# Designing an antibody Fv against a bacterial Peptidase A2 domain-containing protein

Target sequence: MEIEFDFRAEGSGLFGAIRRPVARVVLERGQVKLPEIFYVDSGADVTLIPLSVGELLGFTILRTHEITEIKGIGEKGVPILIRRLKMWLGDYGFTARVAWCLTEGVPPLLGREDVFKLFSITFERNRATVIRTA

Starting Fv, with heavy (H:) and light (L:) chains each numbered sequentially: VH: EVKLVESGGDLVKPGGSLKLSCAASGFTVDFLYGSWVRQTPDKRLEWVATIFVVGDSTYYPDSVKGRFTISRDNAKNTLYLQIDSLKSEDTAIYFCARIRQPGMMAYWGQGTSVTVSS VL: DIVMTQSPATLSVTPGDRVSLSCRASQTVRYSVHWYQQKSHESPRLLIKFASILESGIPSRFSGSGSGSDFTLSINSVEPEDVGVYYCQNFYLNTVTFGGGTKLEIK

Predicted starting complex, target first:
């Protein structure tokens, strides 16, 4: 399987506009299918989804001791739960462990664990992300 | 049925202090967050404090940070709000709210009235 | 901080009317908008969570829509007991923000 995504243009205080690598991913849980745009980030250990995305997928918090923190930019960590999630790149389906962030201030972020071993990922000329099965 | 009952509201002078309480009963699952929301005389709602049960995390808007302190007593199922250095703009009805899931207030108490007057 | 702006401030209607209440966020908040109803002399009551999910026990005449920065609460046939003030609310980075409210009244 091979699929290509144009980089996403975004505002930047330093440069006016910049382009970021993204992928369109369909998230699936039960009968819910939810398309989301993820930043592709080789510097991230784990895939992140924001609070509302997990709620729309029907994730719940069963026990408080499941909650851990990911240290991030700033003074306090972000509380998260690890959940397994079916994901689709085009028609290629796979399951990954994701950090369901208990805040809305984080973007969907496609990280390395459970994901990068499945694909060859190419960033072409600051224009496109090309994802191929390995 | 979940019930939240606030108490401790009073008439106080500027610079004074109060401790509000919110007793919870009738719930079968732990709440992850406890919050205080006040309603000013013009009917606006203003969030003033949240406590998250994991890691002793507390959160406040800048308008009350340093003056208000949220706490809880797990054995009594009670949420507290300590209000120090009271100002006239702190006059409001103070509601306790509880959250099973982050970001919304599913359960509300009846409120307790705080009036700050010279 | 995020500012939540509600309009109109007051809405006067006849029972049976279809109405829409607007809530606008100062920046995108995805789906993190919740709606509350407050009747006279009562506490706020959660109606809609995450923009569009109806809270258990809320009548089906209520619905919510929107994403990003523009959100709508709809009542498809207003009943006299719907009189009250409606607030939208956002949650972002552990900060809670309410809109100024829309008062719904019967002519």
């Amino acid at each position: 399987m091979e699929i290509e995504f144009d980089f996403r243009a975004e505002g930047s205080g330093l440069f006016g506009a910049i382009r970021r690598p993204v992928a369109r991913v369909v998230l699936e849980r039960g009968q819910v299918k939810l398309p989301e745009i993820f930043y592709v980030d080789s510097g991230a250990d784990v895939t992140l989804i924001p609070l509302s995305v997990g709620e729309l997928l029907g994730f719940t918090i069963l026990r408080t001791h499941e909650i851990t923190e990911i240290k991030g930019i700033g003074e306090k960590g972000v509380p998260i739960l690890i959940r397994r999630l079916k994901m689709w790149l085009g028609d290629y389906g796979f399951t990954a462990r994701v950090a369901w962030c208990l805040t809305e201030g984080v973007p969907p972020l496609l990280g390395r664990e459970d994901v990068f071993k499945l694909f060859s990922i190419t960033f072409e000329r600051n224009r496109a992300t090309v994802i191929r099965t390995a | 049925e979940v019930k939240l009952v606030e108490s401790g509201g009073d008439l106080v002078k500027p610079g004074g202090s109060l401790k509000l309480s919110c007793a919870a009963s009738g719930f079968t699952v732990d709440f992850l967050y406890g919050s205080w929301v006040r309603q000013t005389p013009d009917k606006r709602l203003e969030w003033v404090a949240t406590i998250f049960v994991v890691g002793d995390s507390t959160y406040y808007p800048d308008s009350v940070k340093g003056r208000f302190t949220i706490s809880r007593d797990n054995a009594k199922n009670t949420l507290y709000l300590q209000i120090d250095s009271l100002k006239s703009e702190d006059t409001a009805i103070y509601f306790c709210a509880r959250i099973r899931q982050p970001g919304m207030m599913a359960y509300w108490g009846q409120g307790t009235s705080v009036t700050v007057s010279s | 901080d995020i500012v939540m702006t509600q309009s109109p401030a007051t809405l006067s209607v006849t029972p049976g009317d279809r109405v829409s209440l607007s809530c606008r966020a100062s920046q995108t908040v995805r789906y993190s908008v919740h709606w509350y109803q407050q009747k006279s002399h009562e506490s706020p009551r959660l109606l809609i969570k995450f923009a569009s999910i109806l809270e258990s026990g809320i009548p089906s005449r209520f619905s919510g829509s929107g994403s990003g920065s523009d959100f709508t609460l709809s009542i498809n046939s207003v009943e006299p007991e719907d009189v009250g003030v409606y607030y939208c609310q956002n949650f972002y980075l552990n900060t809670v923000t309410f809109g100024g409210g829309t008062k719904l009244e019967i002519k």

All structures and binding effects here are computational predictions, not experimental measurements.

## The light-chain loops

Problem: L:Ser52 in CDR-L2 makes no steady contact with the target. If L:Ser52→Ile went into the binder, would the complex be more or less stable?

Solution: More stable, by prediction. The isoleucine packs on the target's Leu56 (target residues carry no prefix), and H:Gln101 gains packing on Glu55. A branched hydrocarbon probably covers this helix leucine better than a small, polar serine can. This variant becomes the current lead.

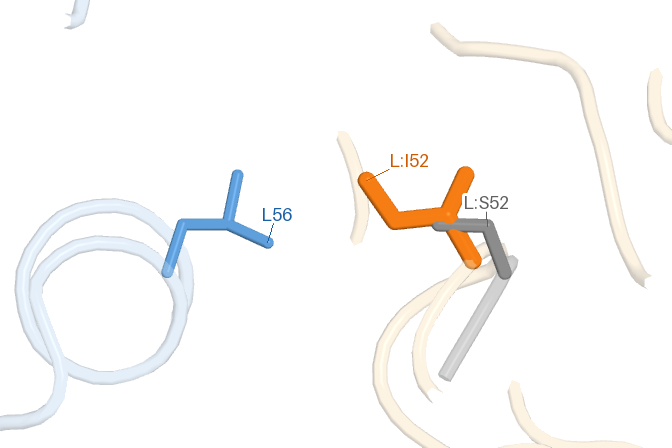
L:Ser52→Ile beside Leu56, with the old side chain gray, the new one orange and target residues blue. Throughout, dashed lines are the polar contacts of just the one model drawn; the text goes by what most predictions agree on, which may be fewer bonds.

Problem: L:Tyr92 in CDR-L3 lies against the loop residues Glu104 and Gly105. Does L:Tyr92→Gly strengthen or weaken the complex?

Solution: It is predicted to weaken it greatly, and no reliable pose emerges. Glycine removes the ring that covers this target loop and may also loosen CDR-L3. Tyrosine stays.

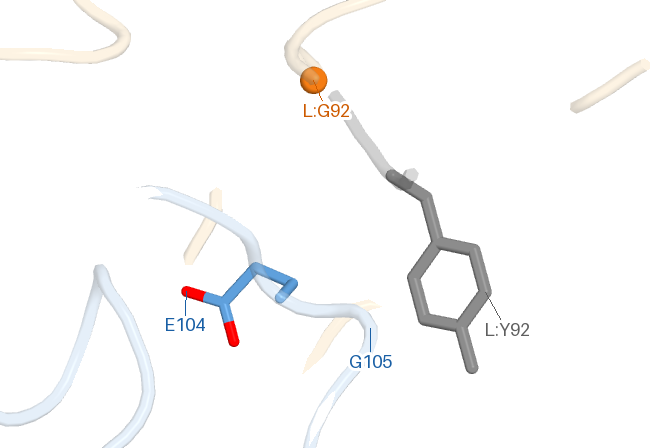
L:Tyr92→Gly with Glu104 and Gly105.

Problem: L:Phe91, also in CDR-L3, packs on Leu51. Predict the direction in which L:Phe91→Trp shifts affinity.

Solution: Downward; computed affinity drops. The binder's placement becomes uncertain, so the new contacts are unknown. The larger indole may not fit the space beside Leu51, and the change is dropped.

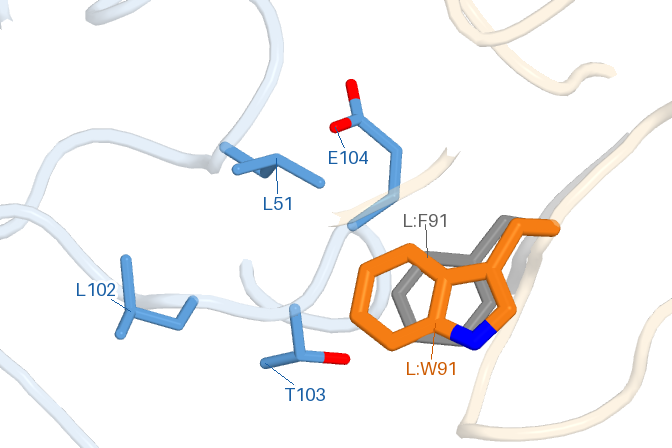
L:Phe91→Trp with Leu51, Leu102, Thr103 and Glu104.

## CDR-H1

Problem: H:Val29 has no lasting contact with the target. Would H:Val29→Ser be a step backward?

Solution: No, the prediction is more like standing still. Serine makes no steady contact either, which probably explains the indifference. The current lead keeps valine.

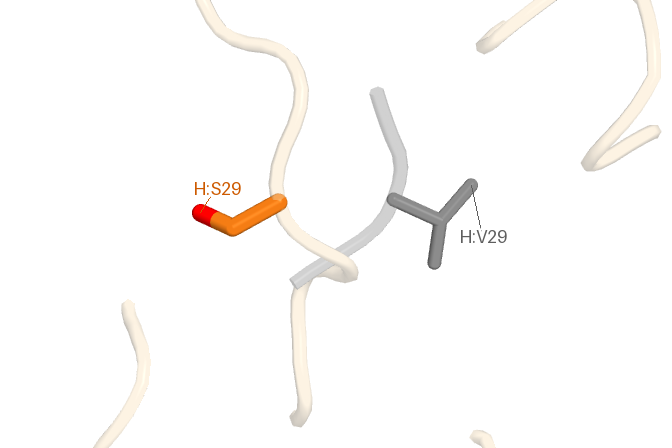
H:Val29→Ser, with the old binder laid onto the new pose and no target residue near enough to draw.

## CDR-L2 and the target helix

Problem: L:Ile53 rests on Leu56. If L:Ile53→Tyr were adopted, would it be worth keeping for binding purposes?

Solution: No, predicted binding declines, and the model finds no dependable pose. Tyrosine's hydroxyl, or its extra length, may sit poorly at this nonpolar contact. Isoleucine remains in the current lead.

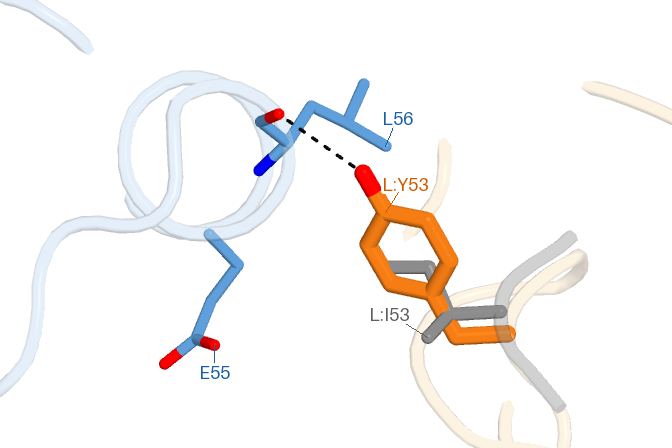
L:Ile53→Tyr with Glu55 and Leu56.

## CDR-H3

Problem: H:Ile99 makes no steady target contact. With H:Ile99→Ser in the binder, would the complex be more or less stable?

Solution: The modelled complex is more stable, and this variant becomes the current lead. Serine has no steady contact either, but neighboring H:Arg100 gains a hydrogen bond to the backbone of Ile61. Meanwhile, H:Pro102 loses its packing on Ile61, L:Arg30 its salt bridge with Glu36, and L:Leu93 a backbone hydrogen bond to Thr103. A smaller residue may let the loop settle differently, though these mixed shifts do not clearly explain the gain.

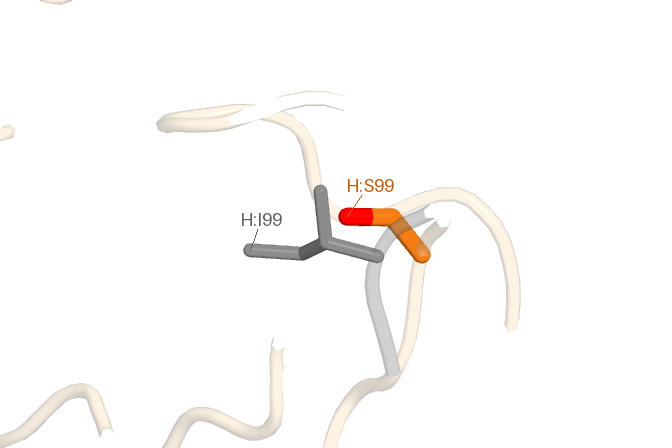
H:Ile99→Ser, with no target residue close enough to show.

## Around Leu56 and Glu104

Problem: L:Tyr31 in CDR-L1 and L:Ile53 both pack on Leu56. Does L:Tyr31→His + L:Ile53→Phe strengthen or weaken the complex?

Solution: The pair strengthens it in the prediction, and both changes enter the current lead. Both new rings pack on Leu56, and L:Arg30 regains its salt bridge with Glu36. Phenylalanine offers an aromatic face without the hydroxyl of the tyrosine tried there earlier, which may suit the leucine. Neither change is tested alone, so the credit belongs to the pair.

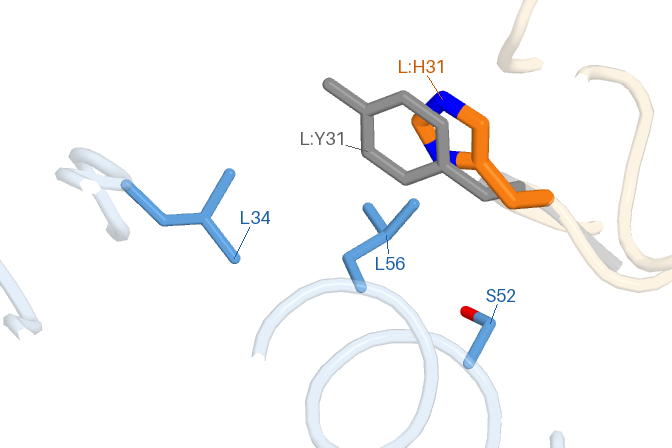
L:Tyr31→His with Leu34, Ser52 and Leu56 of the target.

Problem: L:Tyr92 still covers Glu104 and Gly105. Which way does L:Tyr92→Ser shift affinity?

Solution: Downward; affinity is expected to drop. Serine only grazes Glu104, and L:Leu93 loses a backbone-to-backbone hydrogen bond with that residue. Together with the glycine variant, this suggests that the broad ring matters and that a hydroxyl alone cannot replace it. Tyrosine is retained.

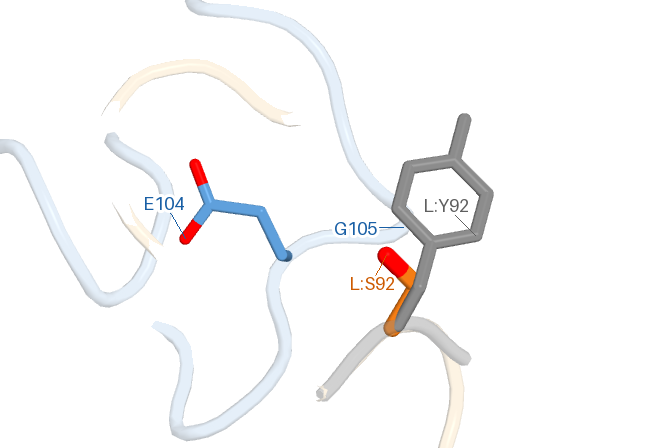
L:Tyr92→Ser with Glu104 and Gly105.

Problem: L:Ser32 in CDR-L1 hydrogen-bonds to Glu104 and packs against it, while L:Phe91 contacts Leu51. Would L:Ser32→Asn + L:Phe91→Leu be a step backward?

Solution: Yes, predicted binding worsens sharply, with no trustworthy pose. Asparagine may be too large for the serine's place, and leucine may cover Leu51 less well, but their effects cannot be separated. Neither is kept.

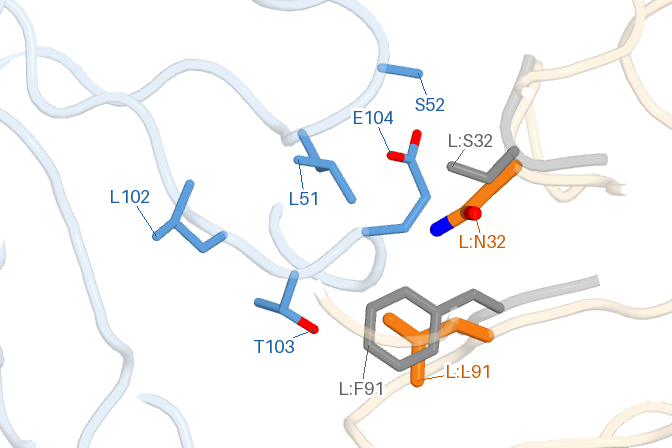
L:Ser32→Asn + L:Phe91→Leu with the target's Leu51, Ser52, Leu102, Thr103 and Glu104.

## Along the helix face

Problem: In the current lead, H:Gln101 of CDR-H3 only brushes Glu55, and L:Phe53 packs on Leu56. Would H:Gln101→Asn + L:Phe53→Ile be worth keeping?

Solution: No, computed binding declines, and the pair is discarded. Asparagine forms a hydrogen bond to Glu55 and isoleucine still packs on Leu56, so the contacts do not explain the decline. Losing the ring may cost more than the new bond repays, but either change could be responsible.

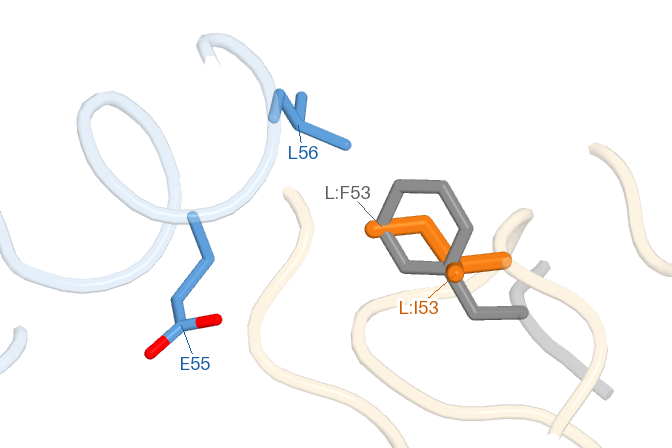
L:Phe53→Ile with Glu55 and Leu56.

Problem: L:Phe50 in CDR-L2 spans the target's Leu51, Ser52 and Glu55. Would L:Phe50→Tyr make the complex more or less stable?

Solution: Less stable, as modelled. Tyrosine packs on the same residues, but the backbone hydrogen bond between L:Leu93 and Glu104 disappears. Accommodating the hydroxyl may nudge the binder out of position. Phenylalanine stays.

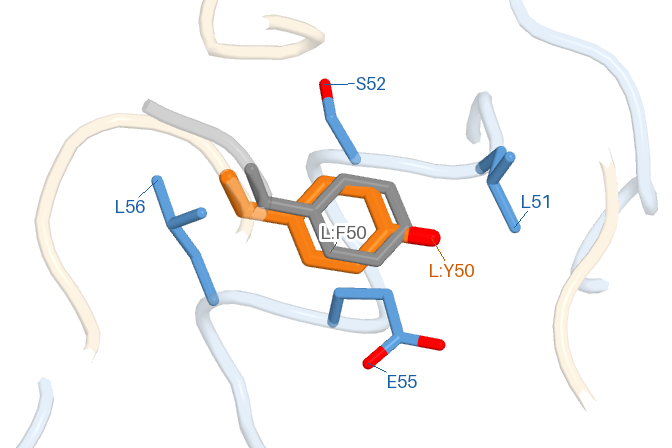
L:Phe50→Tyr with the target's Leu51, Ser52, Glu55 and Leu56.

## CDR-L1 and Glu104

Problem: L:Ser32 sits against Glu104 and hydrogen-bonds to it. Does L:Ser32→Val strengthen or weaken the complex?

Solution: It weakens the predicted complex severely, leaving no credible pose. Valine's side chain cannot donate a hydrogen bond and would put branched hydrocarbon beside a carboxylate. Since the asparagine-containing variant also fares badly, both small size and a hydroxyl may matter. Serine is retained.

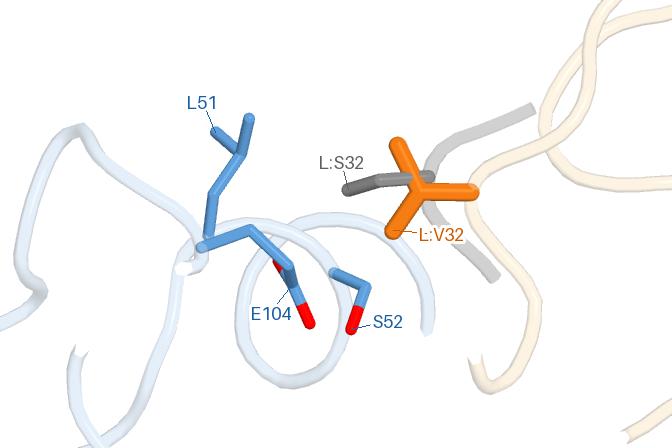
L:Ser32→Val with the target's Leu51, Ser52 and Glu104.

## CDR-H2 and CDR-L3

Problem: H:Tyr59 in CDR-H2 makes only glancing contact with Lys76. Predict how H:Tyr59→Ile shifts affinity.

Solution: Steeply downward in the prediction, and the pose becomes unreliable. So light a contact does not account for so large a loss. The tyrosine may support the binder's own structure near H:Thr58, which makes a backbone hydrogen bond to Lys76. The current lead stands.

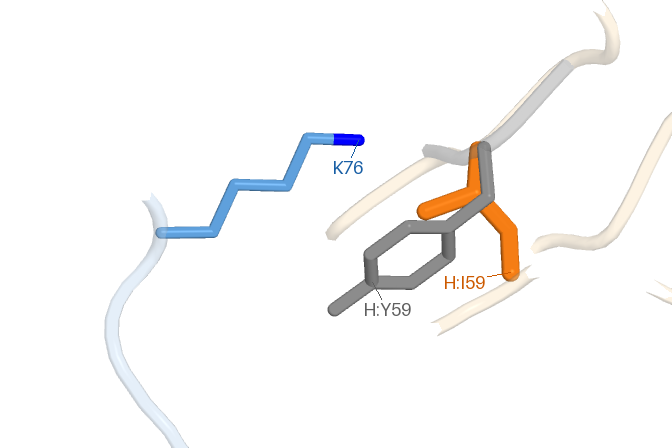
H:Tyr59→Ile beside Lys76.

Problem: H:Phe52 in CDR-H2 packs on Ile67 and Pro79, and L:Phe91 on Leu51. Would H:Phe52→Leu + L:Phe91→Leu be a step backward?

Solution: Yes, binding is expected to worsen. H:Leu52 keeps Pro79 but loses Ile67, while L:Leu91 just skims Leu51, Thr103 and Glu104. L:Tyr92 also loses its packing on Glu104. The smaller side chains probably underfill both sites, though each one's share is unknown. Neither change is carried forward.

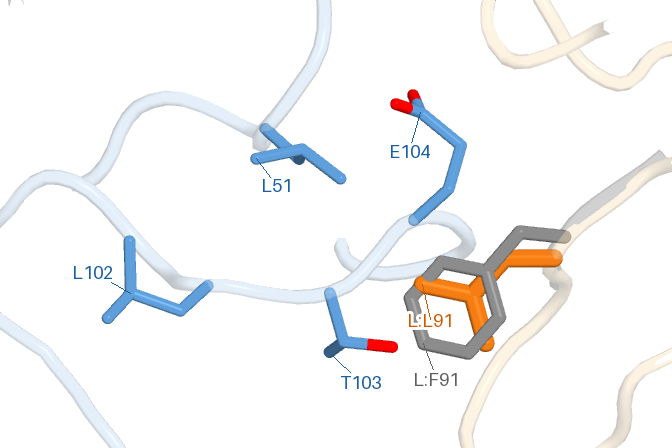
L:Phe91→Leu with Leu51, Leu102, Thr103 and Glu104.

## What the target wants from a binder

The best design carries H:Ile99→Ser + L:Tyr31→His + L:Ser52→Ile + L:Ile53→Phe. It is predicted to bind far better than the starting Fv, with moderate confidence in the modelled interface.

Final sequence: VH: EVKLVESGGDLVKPGGSLKLSCAASGFTVDFLYGSWVRQTPDKRLEWVATIFVVGDSTYYPDSVKGRFTISRDNAKNTLYLQIDSLKSEDTAIYFCARSRQPGMMAYWGQGTSVTVSS VL: DIVMTQSPATLSVTPGDRVSLSCRASQTVRHSVHWYQQKSHESPRLLIKFAIFLESGIPSRFSGSGSGSDFTLSINSVEPEDVGVYYCQNFYLNTVTFGGGTKLEIK

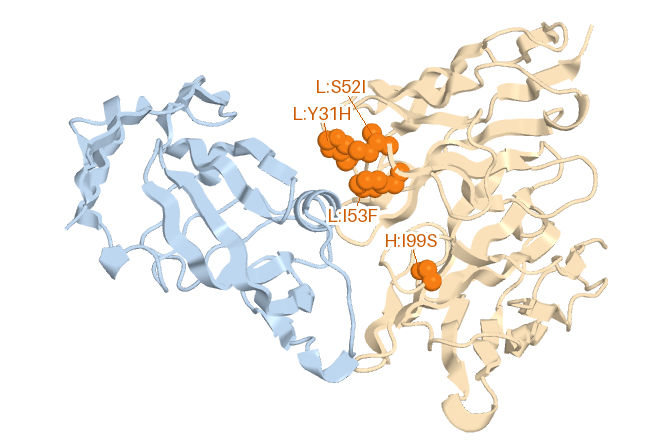
The final complex, with the target pale blue, the binder pale orange and side chains that differ from the start as orange spheres.

On the target helix, the predictions favor largely nonpolar cover. L:His31, L:Ile52 and L:Phe53 surround Leu56, while L:Phe50, L:Phe91 and H:Pro102 meet Leu51.

Around Glu104, they favor a small hydrogen-bond donor at L:Ser32, a broad ring at L:Tyr92 and the backbone bond from L:Leu93. L:Arg30 supplies positive charge to both Glu104 and Glu36, although no variant tests it.

In the heavy chain, the favored design keeps H:Phe52 over Ile67 and Pro79, and an aromatic H:Tyr59 despite its light contact. A small H:Ser99 sits beside H:Arg100, which hydrogen-bonds to the backbone of Ile61 and Leu62.

The predictions argue against tyrosine at L:50 or L:53, small residues at L:92, valine at L:32, isoleucine at H:59 and tryptophan at L:91. Leucine at L:91 also looks unpromising, though it appears only in paired changes.